Designing a nanobody against a SpoVG family protein

The target was a SpoVG family protein from the bacterial candidate phyla, and the sequence used may represent just one domain.

Target sequence: MISYISEIQIIPVKPKAGIIAFASFVLNKDLFLGSIAVVTRPTGGFRLLYPTHKSGTKNFSIYHPINKKCAQEIENVIIKKFEEVMTHDRYSCYDPS

The site combined strands and neighbouring loops, offering hydrophobic side chains, accessible backbone groups and positively charged lysines. The binder was a nanobody (VHH).

Starting sequence: QVQLQESGGGLVQAGGSLRLSCAASGTIVSINTMGWYRQAPGKEREFVAAIFWDGEAFYADSVKGRFTISRDNAKNTVYLQMNSLKPEDTAVYYCAVGLIGPNRRGVTLYWGQGTQVTVSS

Structure prediction before any mutation:
């Protein structure tokens, strides 16, 4: 069965700690996967961070892709959608610290 | 453990107006972004509008000039004023909120259950 990625949703956020949006999608029309962060790379471009659970001082993955091909496919489609959402009214970051 | 409750949907004639509300409750530290998506039958959920904690707003092209998003930070409530409604605006409207912790830990996105908006011709 080939992976199918659909219903990609992007929620823009004010940048904080490199995070600029949250994403979600449906895998194989069966499984909703959410709470994915879109993060800036230091070298330019974007990457995804999958959700974690904090227990004490450690973070544990809730879920993540288990191979590079799957991870890249998810990243490509989510970043494409993110760029579509953001191209119309991109604005400067605000830091209220 | 954030709960979202949308309200204000309903049936309206084309050219009319509706105001949607979404209140966030529960264990809330700080909400970076509040927003609205919509989903028409047989279509994917689409972005409508988002508003940041400082009041800056962001809109999909299809609703610019007709819809206005605002928020009340004291009540953790976001509003969507929808004017000049068209039959194409018929959809279930979903509230969404994004929380970001001090670092990447605890990255969380919450969705509401949706409120139906129907615009008759």
């Amino acid at each position: 069965m080939i992976s199918y990625i659909s219903e990609i949703q992007i929620i823009p956020v004010k940048p904080k700690a490199g995070i600029i949006a949250f994403a979600s999608f449906v895998l194989n029309k069966d499984l909703f996967l959410g709470s994915i962060a879109v993060v800036t790379r230091p070298t330019g471009g974007f990457r995804l961070l999958y959700p974690t659970h904090k227990s004490g001082t450690k973070n544990f993955s809730i879920y993540h892709p288990i191979n590079k091909k799957c991870a890249q496919e998810i990243e490509n489609v989510i970043i494409k959608k993110f760029e579509e959402v953001m191209t119309h009214d991109r604005y400067s970051c605000y830091d209220p610290s | 453990q954030v709960q979202l409750q949308e309200s204000g949907g309903g049936l309206v004639q084309a050219g009319g107006s509706l105001r949607l509300s979404c209140a966030a409750s529960g264990t809330i530290v700080s909400i970076n972004t509040m927003g609205w998506y919509r989903q028409a039958p047989g279509k994917e959920r689409e972005f409508v509008a988002a508003i940041f904690w400082d009041g800056e707003a962001f809109y999909a092209d299809s609703v610019k000039g007709r819809f206005t998003i605002s928020r009340d930070n004291a009540k953790n409530t976001v509003y969507l004023q929808m004017n000049s409604l068209k039959p194409e605006d018929t959809a279930v409207y979903y509230c969404a909120v994004g929380l970001i912790g001090p670092n990447r830990r605890g990255v969380t996105l919450y969705w509401g259950q949706g409120t139906q908006v129907t615009v008759s011709s």

All structures and outcomes described here were computed, and none was measured in an experiment. Residues are numbered sequentially along each chain, not by an antibody scheme.

At the start, the binder's CDR3 covered the hydrophobic target residues I11, V13, I19 and F22. Binder N32, T33 and Y37 hydrogen-bonded to the target backbone at K14, P12 and I10, respectively, while D54 and E56 in CDR2 formed salt bridges with target K14. Each trial was made from, and compared with, the best design so far, called the parent sequence.

Trial 1 made the swaps F52P and N103D, and predicted binding was weaker. Binder F52 in CDR2 had rested against target P12, V13 and K14, whereas N103 in CDR3 had no stable partner. The variant could not be placed reliably on the target. Proline may have cost packing or distorted the loop, but the two swaps were not separated.

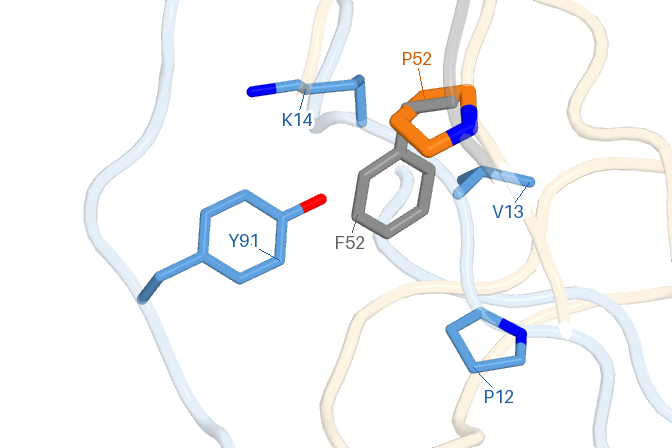
F52P beside target P12, V13 and K14, with the variant laid onto the parent's pose, the old side chain gray, the new one orange and target residues blue. These views use one predicted model apiece and draw its polar contacts as dashes; the text follows the consensus of the predictions, so the two can differ.

Trial 2, with W53S and F58M in CDR2, ranked worse. Binder W53 had lain against target K14, and F58 against target M86 and D89. No dependable binding arrangement emerged, so the loss of two aromatic surfaces was only a possible explanation.

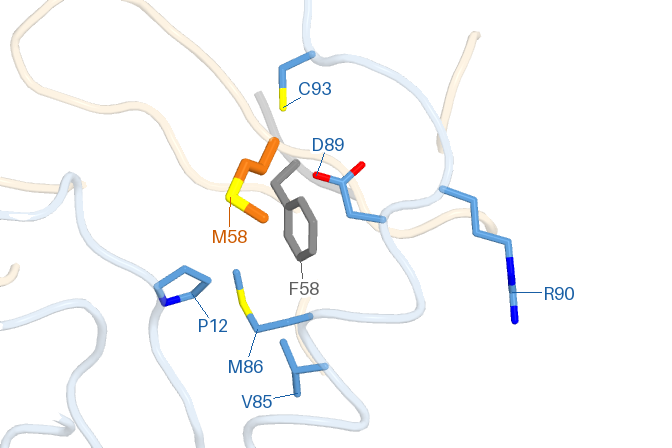
F58M with target P12, V85, M86 and D89.

Trial 3 paired G98A with L109S in CDR3 and came out far ahead in the prediction. Binder G98 had only grazed target F22, while alanine packed against it. Serine at 109 gave up leucine's contact with target I11, but kept the F22 contact and the backbone hydrogen bond to target S35, and added further hydrogen bonding to S35. Nearby, binder I100 and T108 gained hydrogen bonds to target K16 and S35, respectively. The added methyl and the smaller polar side chain probably seated the loop better together. Both swaps were carried forward.

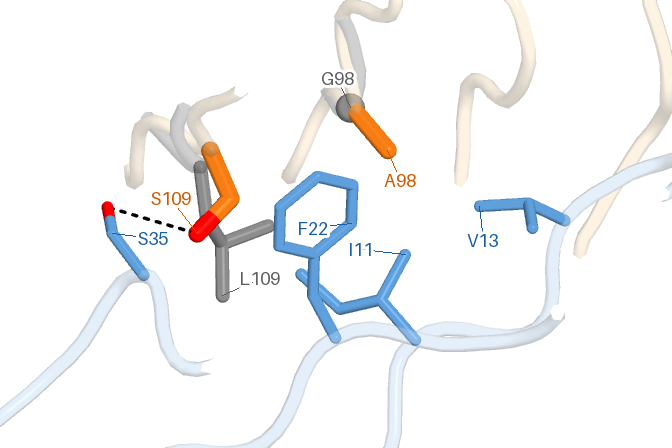
L109S and G98A with target I11, V13, F22 and S35.

Trial 4 introduced A98G and S109F, and predicted affinity was much lower. The swaps removed the methyl that had met target F22 and the hydroxyl beside target S35, and no trustworthy pose was found. Phenylalanine may have been too bulky for the space serine had occupied.

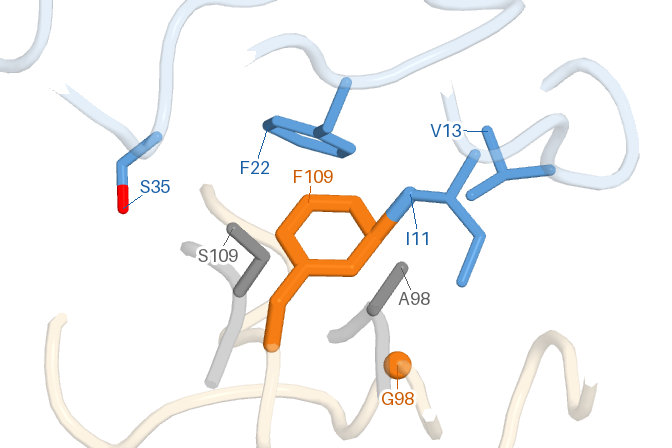
S109F and A98G with target I11, V13, F22 and S35.

In trial 5, A50M and F58V in CDR2 ranked far worse. Binder A50 had brushed target P12, and methionine only brushed I11 and P12. Position 58 had no steady contact in this parent sequence or in the variant. Binder T33, F52 and D54 lost packing on target I11, P12 and K14, respectively, suggesting that the swaps disturbed their neighbours.

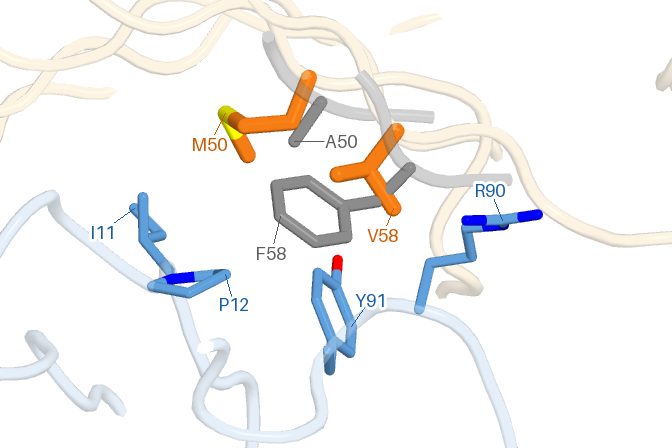
F58V and A50M with target I11, P12, R90 and Y91.

Trial 6 combined F58M with R104I and gave much weaker predicted binding. Binder M58 gained contacts with target P12, V85, M86 and Y91. In CDR3, I104 touched target K16 and I19 but lacked arginine's hydrogen bond to the target A17 backbone. The binder shifted, losing the contact of A98 with target F22 and the bond from I100 to target K16. The new hydrophobic contacts apparently did not make up for this.

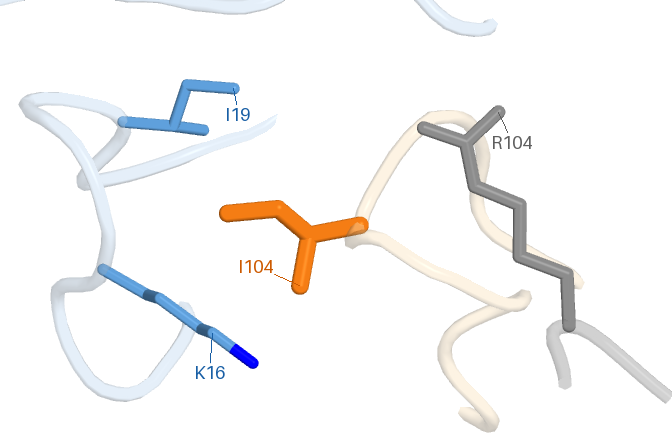
R104I with target K16 and I19, the old binder laid onto the new pose.

Trial 7 made R104G and T108R in CDR3, and predicted affinity was higher. Glycine gave up the contacts of binder R104 with target A17 and I19. Position 108 exchanged a hydrogen bond to target S35 for one to the backbone of target T52. Arginine's reach or glycine's flexibility may have helped, and both swaps entered the parent sequence.

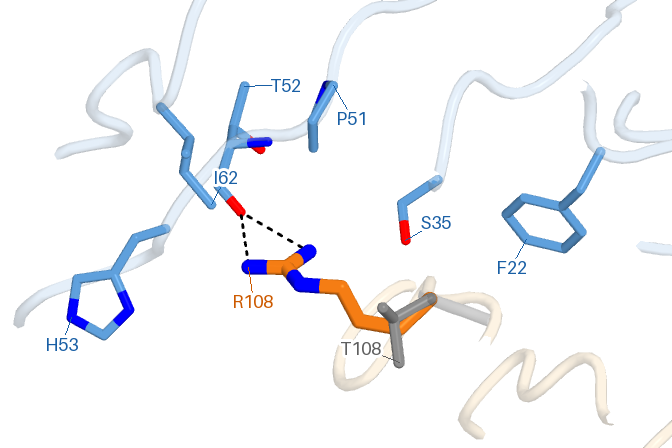
T108R with target F22, S35, T52 and H53.

With F52P and R108K, trial 8 came out far behind in the prediction. Binder F52 had covered target P12 to K14, and R108 had bonded to target T52. The variant had no reliable pose. Proline at 52 had now appeared in two losing designs, although the shorter reach of lysine could also have mattered.

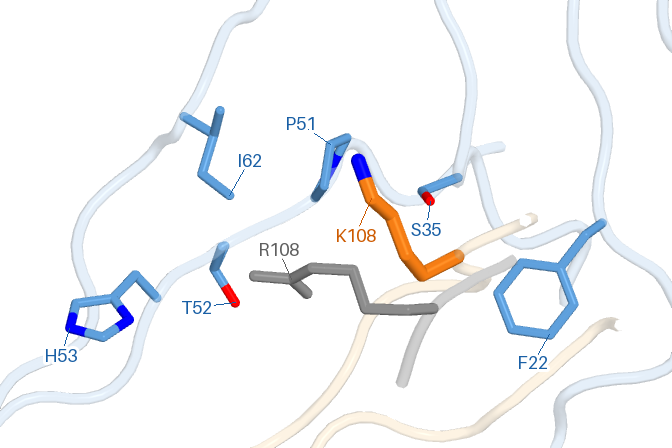
R108K with target S35, T52 and H53, the variant laid onto the parent's pose.

Trial 9, carrying T33N and F52L, ranked far worse. Binder T33 in CDR1 had packed against target I11 and P12 and bonded to the P12 backbone, alongside the stretch covered by binder F52. The new contacts could not be modelled with confidence, but both swaps plausibly spoiled the fit around target P12.

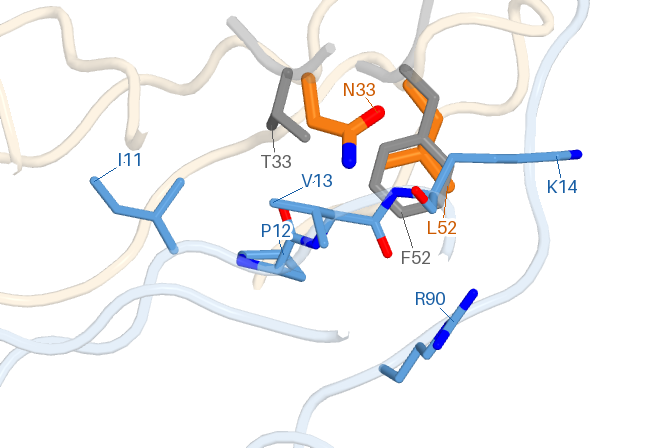
T33N and F52L with target I11, P12, V13 and K14, the variant laid onto the parent's pose.

Trial 10 made R105S and S109Y, and predicted binding was much weaker. Binder R105 had sat close to the like-charged target K54, while S109 had touched target F22 and bonded to S35. No convincing pose remained. Any relief of charge repulsion was perhaps outweighed by a large ring at 109, consistent with trial 4.

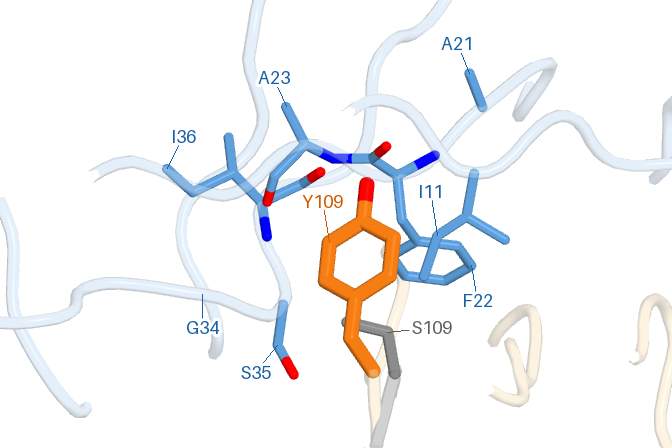
S109Y with target I11, F22 and S35, the variant laid onto the parent's pose.

In trial 11, W53D and Y59R in CDR2 gave stronger predicted binding. Binder D53 replaced tryptophan's packing on target K14 with a salt bridge, while binder E56 lost its own bridge to that lysine. Y59 had scarcely reached target Y94, but arginine lay against it and made a backbone-to-backbone hydrogen bond with target S92. Binder A57 paired similarly with target Y94 and also met P96. Charge matching and this strand-like pairing near the target's C-terminus may both have contributed. Both swaps were kept.

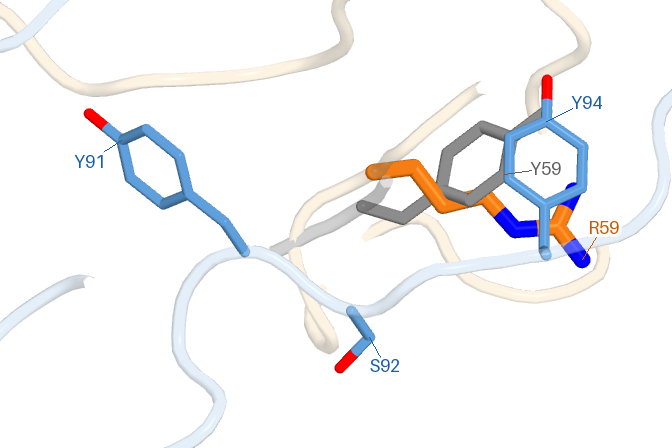
Y59R with target Y91, S92 and Y94.

Trial 12 paired F52E with R59V and came out behind in the prediction. Binder E52 touched target K14 and bonded to its backbone, but no longer covered P12 and V13. V59 kept neither of arginine's contacts with target S92 and Y94. The binder also moved, and its N32 lost hold of target V13 and K14, which probably added to the cost.

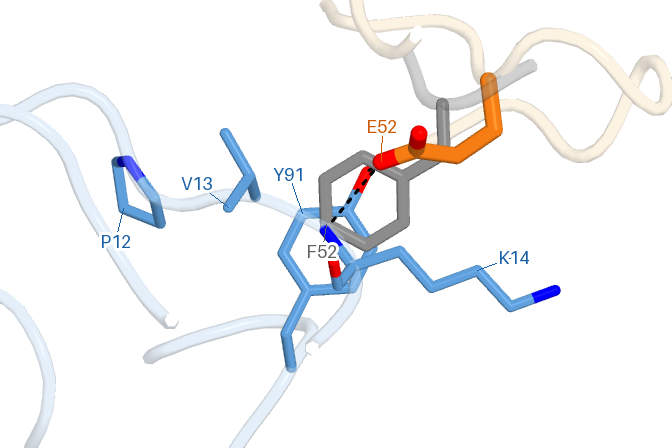
F52E with target P12, V13, K14 and Y91.

Trial 13 introduced E56D and R108Y, and predicted affinity was far lower. Binder position 56 traded packing on target C93 for a salt bridge with target R90. Y108 only skimmed target F22, S35 and T52, without arginine's hydrogen bond. The pose shifted and binder A57 lost its backbone pairing with target Y94, so the new bridge seemed poor compensation.

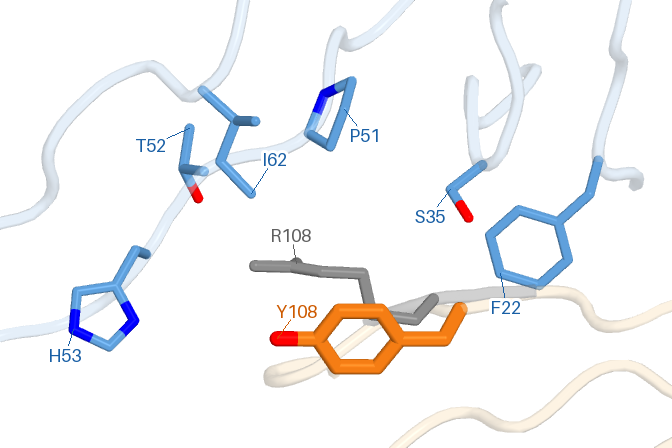
R108Y with target F22, S35 and T52.

Trial 14, with F52Y and R59Y, ranked about level, and the parent sequence stayed unchanged. Binder Y52 lost contact with target P12, but still met V13 and K14 and gained a hydrogen bond to the V13 backbone. Y59 had no lasting contact in place of those with target S92 and Y94. Gains and losses may have cancelled, or arginine's contacts may have counted for little.

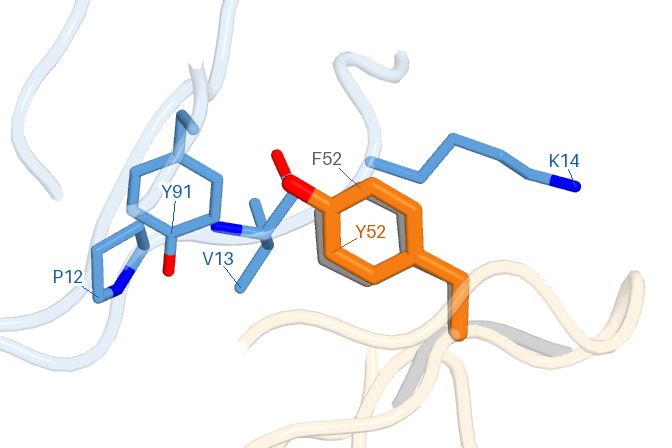
F52Y with target P12, V13, K14 and Y91.

In trial 15, T33I and G101S made predicted binding much weaker. Binder T33 had touched target P12 and bonded to its backbone, while G101 in CDR3 had only grazed target K16. The variant's placement was uncertain. Isoleucine lacks threonine's hydroxyl and serine restricts a loop more than glycine does, so either could have been responsible.

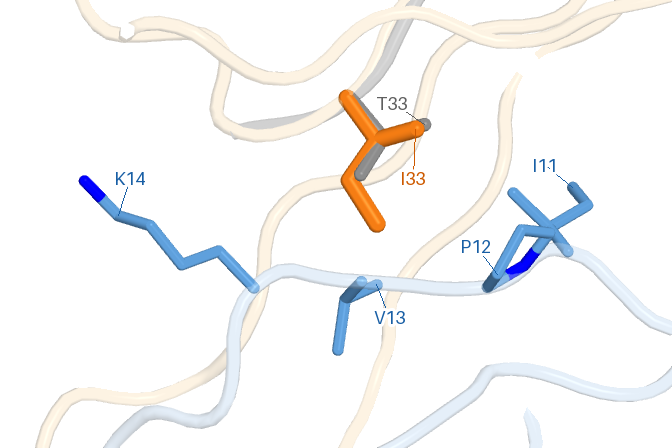
T33I with target I11, P12, V13 and K14, the variant laid onto the parent's pose.

Trial 16 combined D54Y with R59F and ranked far worse. Binder Y54 lay against target K14 but could not replace aspartate's salt bridge. F59 still touched target Y94 but lost the backbone bond with S92, and binder I69 lost its hydrogen bond to target Y94. Aromatic packing appeared to be a poor substitute for these polar links.

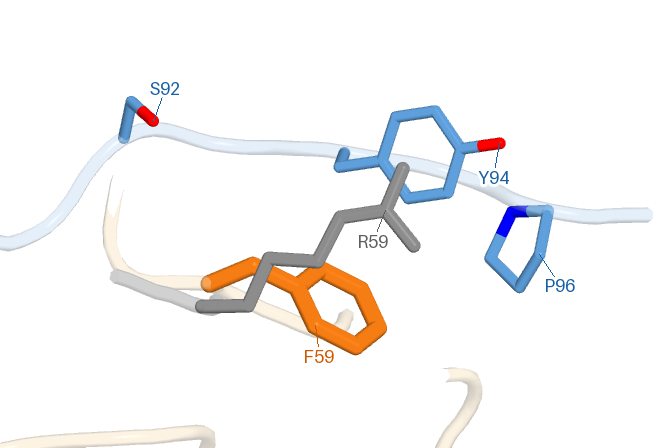
R59F with target S92, Y94 and P96.

The best design overall came from trial 11 and carried W53D, Y59R, G98A, R104G, T108R and L109S. It ranked far better than the start, and its interface was predicted with confidence.

Final sequence: QVQLQESGGGLVQAGGSLRLSCAASGTIVSINTMGWYRQAPGKEREFVAAIFDDGEAFRADSVKGRFTISRDNAKNTVYLQMNSLKPEDTAVYYCAVALIGPNGRGVRSYWGQGTQVTVSS

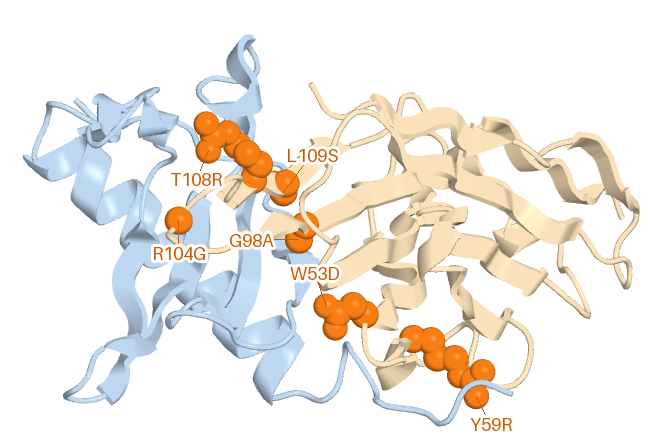
The whole final complex, with the target pale blue, the binder pale orange and the side chains that differ from the start as orange spheres.

The predictions favored a binder that covered the target's hydrophobic patch while hydrogen-bonding to the backbone around it. Binder A98, I100, V107 and S109 gathered on target F22, and binder Y37, A96 and W111 met target I11. In CDR3, the preferred combination was alanine at 98, a small hydroxyl side chain at 109 for target S35, and arginine at 108 to reach target T52. Along target P12 to K14, it was binder N32 and T33, an aromatic ring at 52, and acidic residues at 53 and 54. Binder residues 57 to 59 lay along target Y91 to Y94, although arginine at 59 was not indispensable.

The predictions disfavored designs with large rings at binder 109, non-aromatic residues at 52, replacements for T33 or R108, or loss of the acid at 54. New contacts that came with a shifted pose also fared poorly. Because swaps were always made in pairs, these preferences remained inferences about the individual positions.